Designing a minibinder for a sugar acetyltransferase

A protein surface that mixes greasy side chains with charged and polar ones poses an awkward problem. A binder has to cover the hydrophobic parts while offering a partner to the polar groups it takes away from water. Here that surface belongs to UDP-4-amino-4,6-dideoxy-N-acetyl-beta-L-altrosamine N-acetyltransferase from Campylobacterales, and the design is a 90-residue minibinder. None of these binders has been made or assayed, so every structure and outcome is a prediction.

The target: MIQLHNFTTLDVSQKELILSWRNHPTVRKWMINDNEISLEEHLHFIDLLGTKTNSCYCLVQNESQYIGVINLTHIHNNSAELGIYANPDMRGVGSVLMTALIDYASTLGISHLVANVFITNVRAQKLYQKFEFTEIRRIESNKKKMMTLERKL

The starting binder: GRRAAVDLDEEFLDAAVDFVREVAEEELGEYVDDRERLRRIVRAFAEDEEFAAILAEYVERFRRGERLSRRELERRLDPFIYWLRLHLRW

Predicted structure:
């Protein structure tokens, strides 16, 4: 049974848990902002989420286990950008997270999803391909190479 | 080239932060009030020659009160806005 916990409803220990995942080297290295995030910055970000209408961040629980984070950002009309990162202590949860994200996006009336991924992130690219995302753009800047993929729901 | 020749790095950095914050709000619907975070983003943009040139041109126009046209945002600034979106991911 999958449960979604909006970041704005999390208790302190849950906020610390997701920060530890976000700062874990295997997760952080795939972020454009690859600096460690302080707890103060993280708590401030979550506080501001309560005033936003175009972004959703959720902690994903499967049964008794927290398995990762999903997010929908830049929600406009029926389009959004997605983000996913797994609990770094777990393997093979990407498909479960993606399924949860797509289901959640559908409940919000979203019919178009966009993903941005480093060209070197082969695992994420394979996950997107499995879920029928197709590449629409490549862009390079500051020695970083990204691709943009999209899927209609 | 040497942009530091004008010796206005702190004043330019503050203006660039204001510019980037405005673009984030207007084009991405992202409200960002953390100026230290925005300073890091501006510095990251300035490391790329193309985006440094964009900052140099548009920050000055922004300081003069110019508003950017929709077409200019979609054509000249499209890559800048796209990378800004990526920098704002949490």
């Amino acid at each position: 049974m999958i449960q979604l916990h909006n970041f704005t409803t999390l208790d302190v220990s849950q906020k610390e848990l997701i920060l530890s995942w976000r700062n874990h080297p295997t997760v952080r290295k795939w972020m454009i902002n690859d600096n460690e995030i302080s707890l103060e910055e993280h708590l401030h970000f979550i506080d501001l989420l309560g005033t936003k209408t175009n972004s959703c961040y959720c902690l994903v629980q499967n049964e008794s286990q927290y398995i990762g984070v999903i997010n929908l950002t830049h929600i406009h009309n029926n389009s959004a950008e997605l983000g996913i990162y797994a609990n770094p202590d777990m393997r093979g949860v990407g498909s479960v997270l993606m399924t949860a994200l797509i289901d959640y996006a559908s409940t919000l009336g979203i019919s178009h999803l966009v993903a941005n991924v480093f060209i070197t992130n082969v695992r994420a690219q394979k996950l997107y391909q499995k879920f029928e995302f197709t590449e629409i753009r490549r862009i390079e800047s500051n020695k970083k190479k990204m691709m943009t993929l999209e899927r209609k729901l | 080239g040497r942009r530091a020749a004008v010796d206005l790095d702190e004043e330019f950095l503050d203006a660039a932060v204001d510019f980037v914050r405005e673009v984030a709000e207007e084009e991405l619907g992202e409200y960002v009030d953390d100026r230290e975070r925005l300073r890091r983003i501006v510095r990251a943009f300035a490391e790329d020659e193309e985006f440094a040139a964009i900052l140099a041109e548009y920050v000055e126009r922004f300081r003069r009160g110019e508003r950017l046209s929709r077409r200019e945002l979609e054509r000249r600034l499209d890559p800048f806005i796209y990378w800004l979106r990526l920098h704002l991911r949490w």

In the starting model, the binder's fourth helix lays Y82, W83 and L86 across a patch that includes the target's I32, N116, I139 and M146. The binder's R85 and R89 pair with target E81, while its terminal W90 sits among target I37, F45 and Y57. Each candidate is made from the best design so far, the incumbent, and compared with it.

The first candidate, E30H+D48G+F51A, scores far below the starting design. Originally, binder E30 forms a salt bridge with target K52, D48 hydrogen-bonds to the target's S141 and N142, and F51 leans on that same S141. The edits remove both carboxylates and the phenyl ring. The new complex cannot be modelled reliably, and the blame cannot be divided.

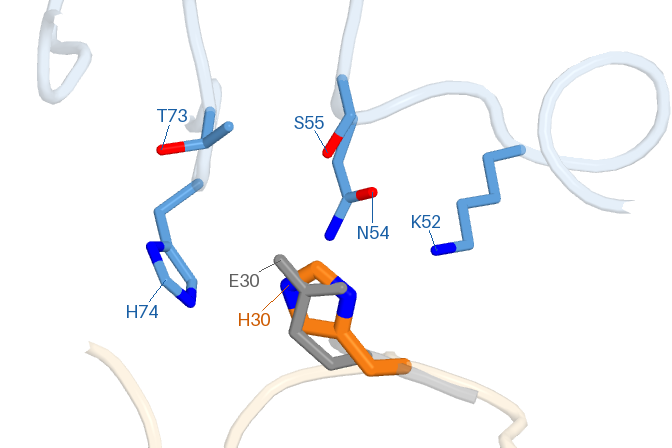
E30H near target K52 and H74, with the old side chain in gray, the new one in orange and target residues in blue. Each close-up shows one of several predicted models, with close polar atoms joined by dashes; the discussion ignores those that don't recur across predictions.

E47L+W83L+W90I is strongly disfavored by the calculation. Binder E47 only grazes the target, but both tryptophans make broad contact, W83 around target I139 and M146, and W90 around target F45, with a hydrogen bond to H42. Smaller aliphatic side chains may fill these sites poorly, though there is no dependable structure to check.

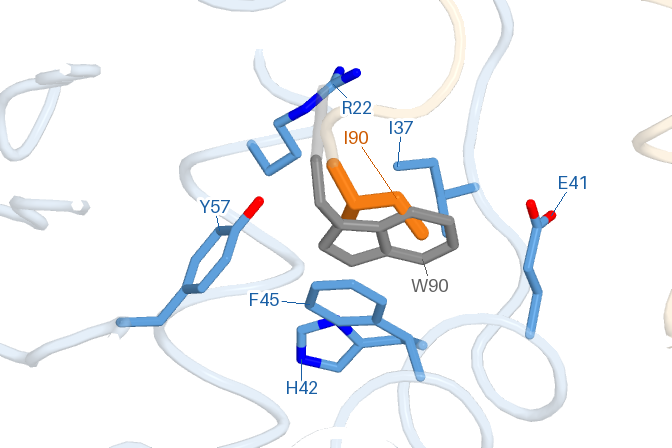
W90I among target I37, H42, F45 and Y57.

L28T+F51L+R85N scores below the incumbent. Threonine preserves the contacts of L28 in the first helix. Leucine at 51, however, loses hold of target S141, and asparagine at 85 still touches target H74 but gives up the salt bridge to E81. Either loss could contribute.

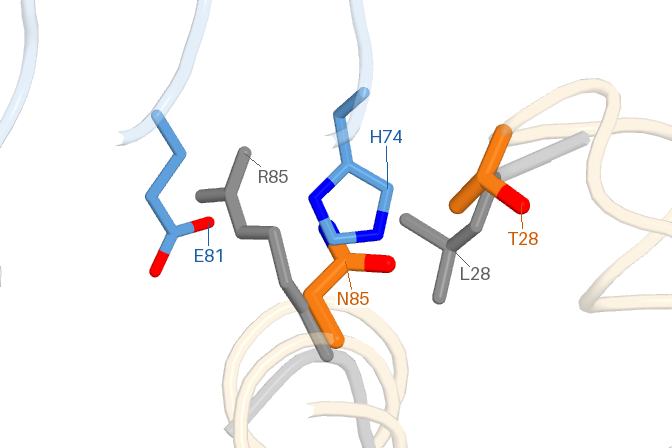
R85N and L28T, with target H74 and E81.

D48H+Y82L+W83H is computed to be very unfavorable. It removes the binder hydroxyl that bonds to target N116 and T148, replaces the aspartate that holds the target's S141 loop, and puts a small polar ring at the largely hydrophobic site of position 83. No trustworthy placement emerges, so these remain possible causes only.

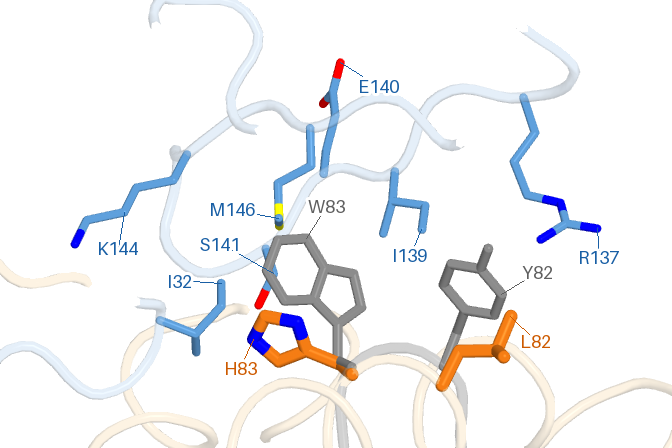
W83H and Y82L beside target I32, R137, I139 and M146.

R3E scores about level with the incumbent and is not kept. Neither side chain makes lasting contact from this spot near the binder's N-terminus, which may explain why reversing the charge matters so little.

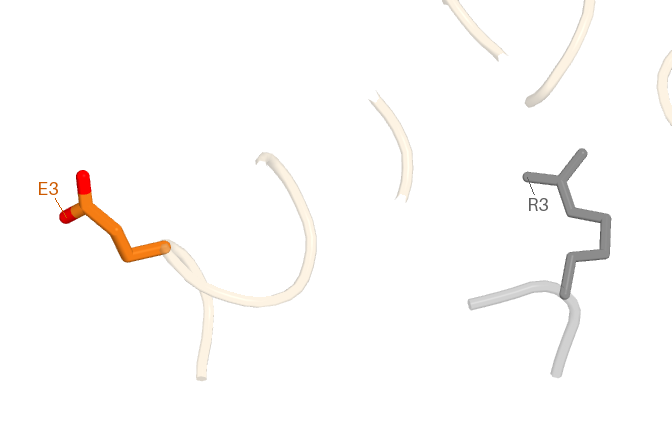
R3E, with the old binder laid onto the new pose and no target residue close enough to draw.

The calculation favors A4S+A5Y+H87Y, which becomes the incumbent. Binder positions 4 and 5 stay off the target, while tyrosine at 87, in the fourth helix, rests against target I32 as histidine did. Elsewhere, binder E47 gains a hydrogen bond to target N142 and R89 gains one to the backbone of target L82, though other bonds disappear. The larger ring may cover I32 better, but no edit is isolated.

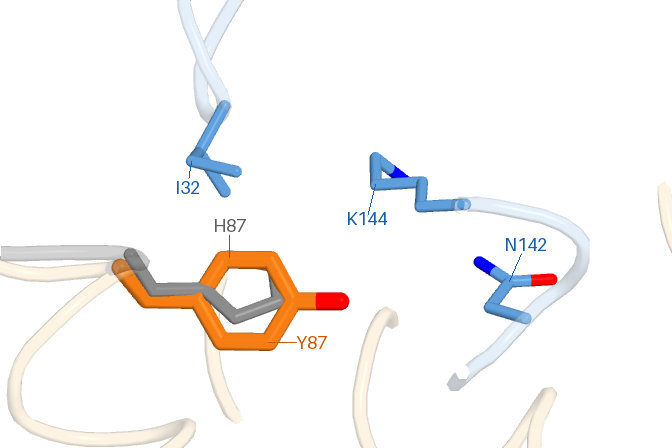
H87Y with target I32, N142 and K144.

Y82F alone scores below this new incumbent. The ring still lies against target N116 and I139, but without its hydroxyl it cannot hydrogen-bond to N116. That bond seems useful here, although some contacts elsewhere also fall away.

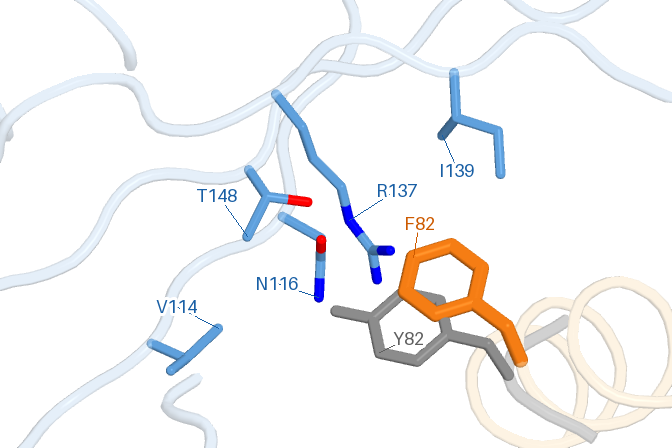
Y82F beside target N116, R137 and I139.

W83F is computed to be roughly neutral, and the incumbent stays. Phenylalanine retains contact with target I139, S141, K144 and M146, trading E140 for I32. A single hydrophobic aromatic ring appears sufficient for this patch.

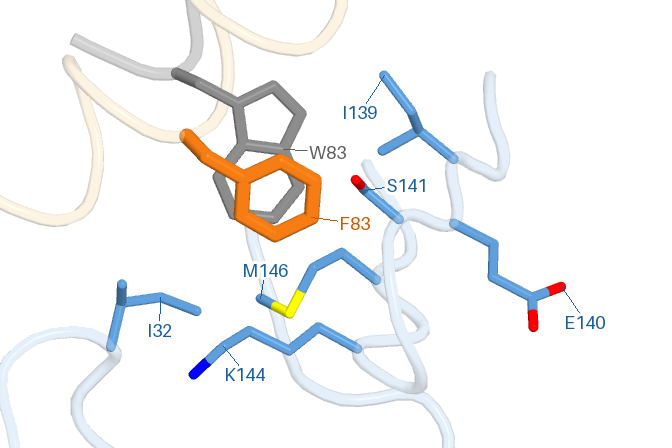
W83F among target I32, I139, K144 and M146.

P79V+W83F+W90Q scores above the incumbent, and all three edits carry forward. Valine gives the fourth helix a contact with target I139 that proline lacked, while F83 sits against target I32, K144 and M146. Glutamine at 90 covers less than tryptophan but keeps target I37 and F45, swaps a hydrogen bond with H42 for one with E41, and adds a backbone bond to target Y57. Since W83F alone changes little, the gain plausibly comes from the other edits or from the combination.

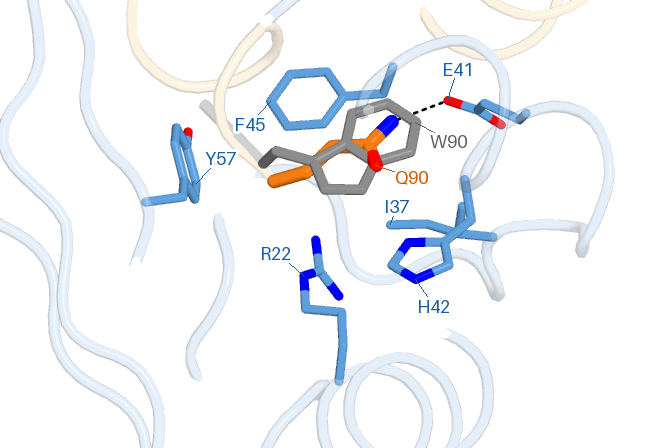
W90Q among target I37, E41, F45 and Y57.

Q90R is computed to be highly unfavorable. Arginine might seem a natural partner for target E41, yet it forms no salt bridge and loses glutamine's hydrogen bond there. The binder's R37 also loses its pairing with E41. A long cation may fit badly in a site already bordered by the target's R22.

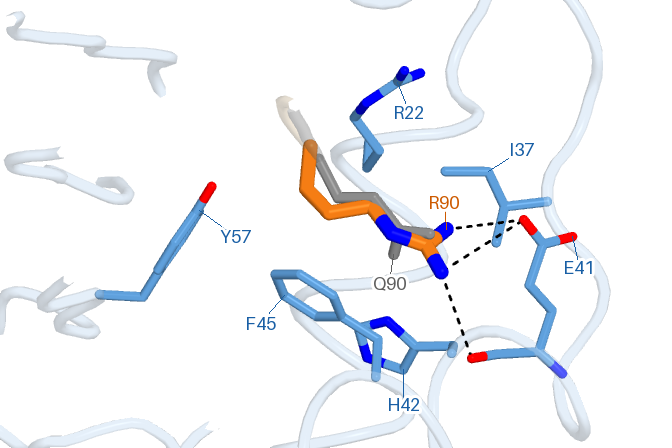
Q90R with target R22, E41, F45 and Y57.

F51L+Y82F+R89Q scores far below the incumbent. Leucine at 51 still reaches target S141 this time, but F82 lacks the bond to target N116. In the binder's tail, glutamine at 89 hydrogen-bonds to target T73 and E81 while surrendering arginine's salt bridge and its bonds to target N71 and the L82 backbone. The cost cannot be assigned to one edit.

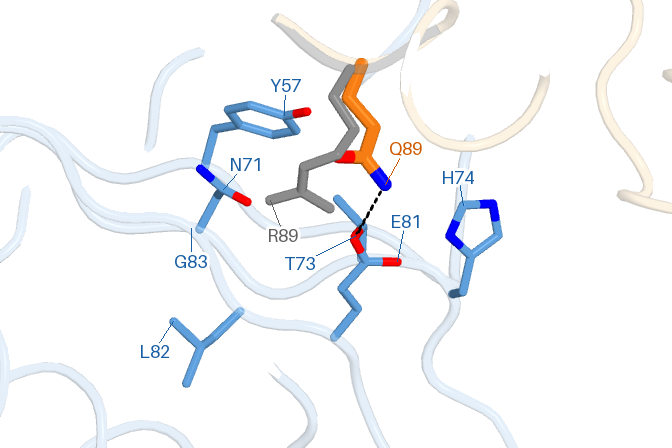
R89Q beside target N71, T73, E81 and L82.

Y31P is heavily disfavored by the calculation. This binder loop tyrosine has no persistent target contact, yet the variant cannot be placed with any certainty. Proline restricts the backbone and removes an amide hydrogen, so it may distort the loop that presents the binder's E30 and D33.

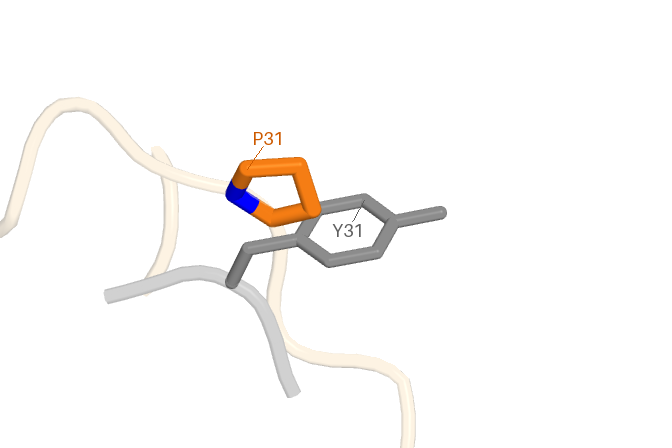
Y31P, with the variant laid onto the earlier design's pose and no target residue near enough to show.

D78E+Y82F+R89Q scores about the same as the incumbent and is set aside. Glutamate at 78, in the fourth helix, only brushes target R137, and positions 82 and 89 lose the same bonds as they do alongside F51L. The contrast could mean that F51 matters or that E78 compensates, and the contacts do not settle it. Evidently neither Y82 nor R89 is indispensable in every setting.

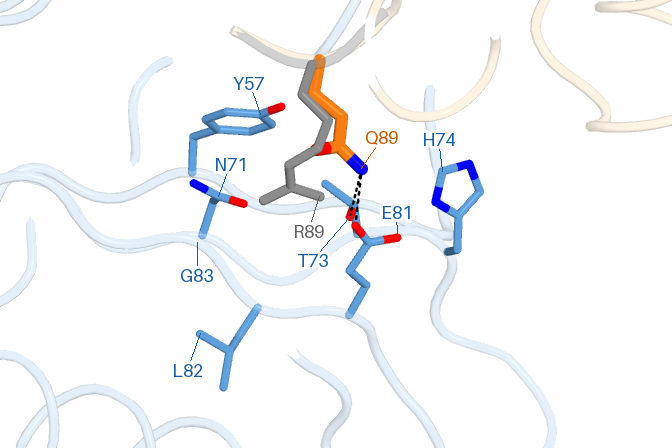
R89Q with target N71, T73, H74 and E81.

A44S is computed to be favorable and joins the incumbent. Alanine in the binder's second helix has no stable partner on the target, whereas serine hydrogen-bonds to target N35. The added hydroxyl probably helps by reaching a polar neighbor with very little extra bulk.

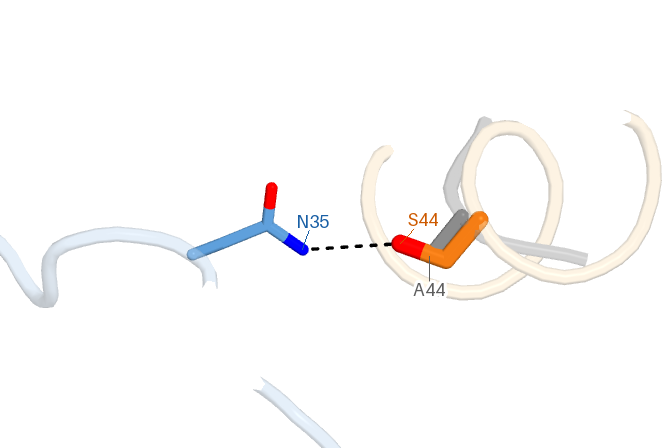
A44S next to target N35.

R2H is neither favored nor disfavored, so arginine stays. It makes only glancing contact with target N35 and histidine makes none that lasts, leaving little at stake.

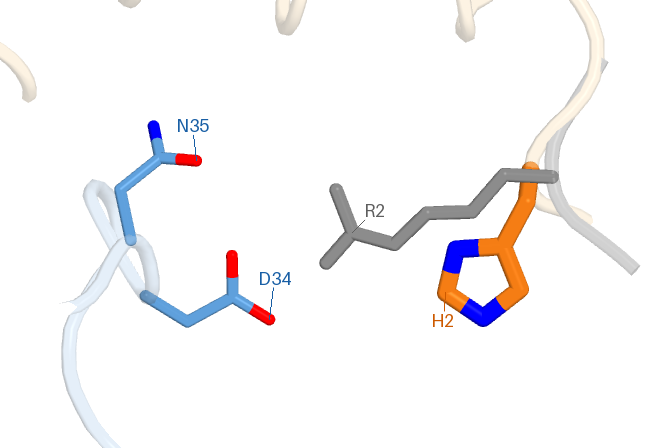
R2H near target D34 and N35.

The best design overall carries A4S+A5Y+A44S+P79V+W83F+H87Y+W90Q. It scores far above the start, and its interface is predicted with confidence.

Its sequence: GRRSYVDLDEEFLDAAVDFVREVAEEELGEYVDDRERLRRIVRSFAEDEEFAAILAEYVERFRRGERLSRRELERRLDVFIYFLRLYLRQ

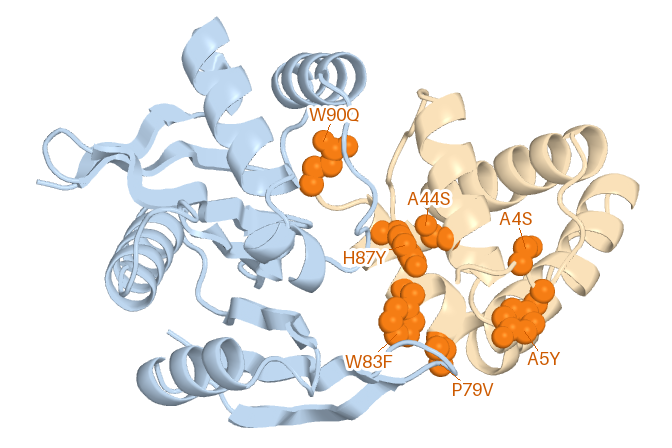
The whole final complex, with the target in pale blue, the binder in pale orange and side chains that differ from the start as orange spheres.

The predictions favor a binder whose fourth helix covers the target's I32, I139 and M146 with hydrophobic side chains, here V79, Y82, F83, L86 and Y87. Position 83 accepts phenylalanine or tryptophan, and tyrosine is the safer choice at 82 because it can bond to target N116. At 90, neutral glutamine suits the site beside target E41. Around this core, the favored design matches polar groups: binder R85 and R89 with target E81, E30 with target K52, D48 with the target's S141 loop, and a small hydroxyl at 44 with target N35.

The clearest things to avoid are arginine at binder position 90 and proline at 31. Candidates that replace D48 or F51, or put leucine or histidine at 83, are also disfavored, though always in company with other edits. The lone edits at positions 2 and 3 make little predicted difference.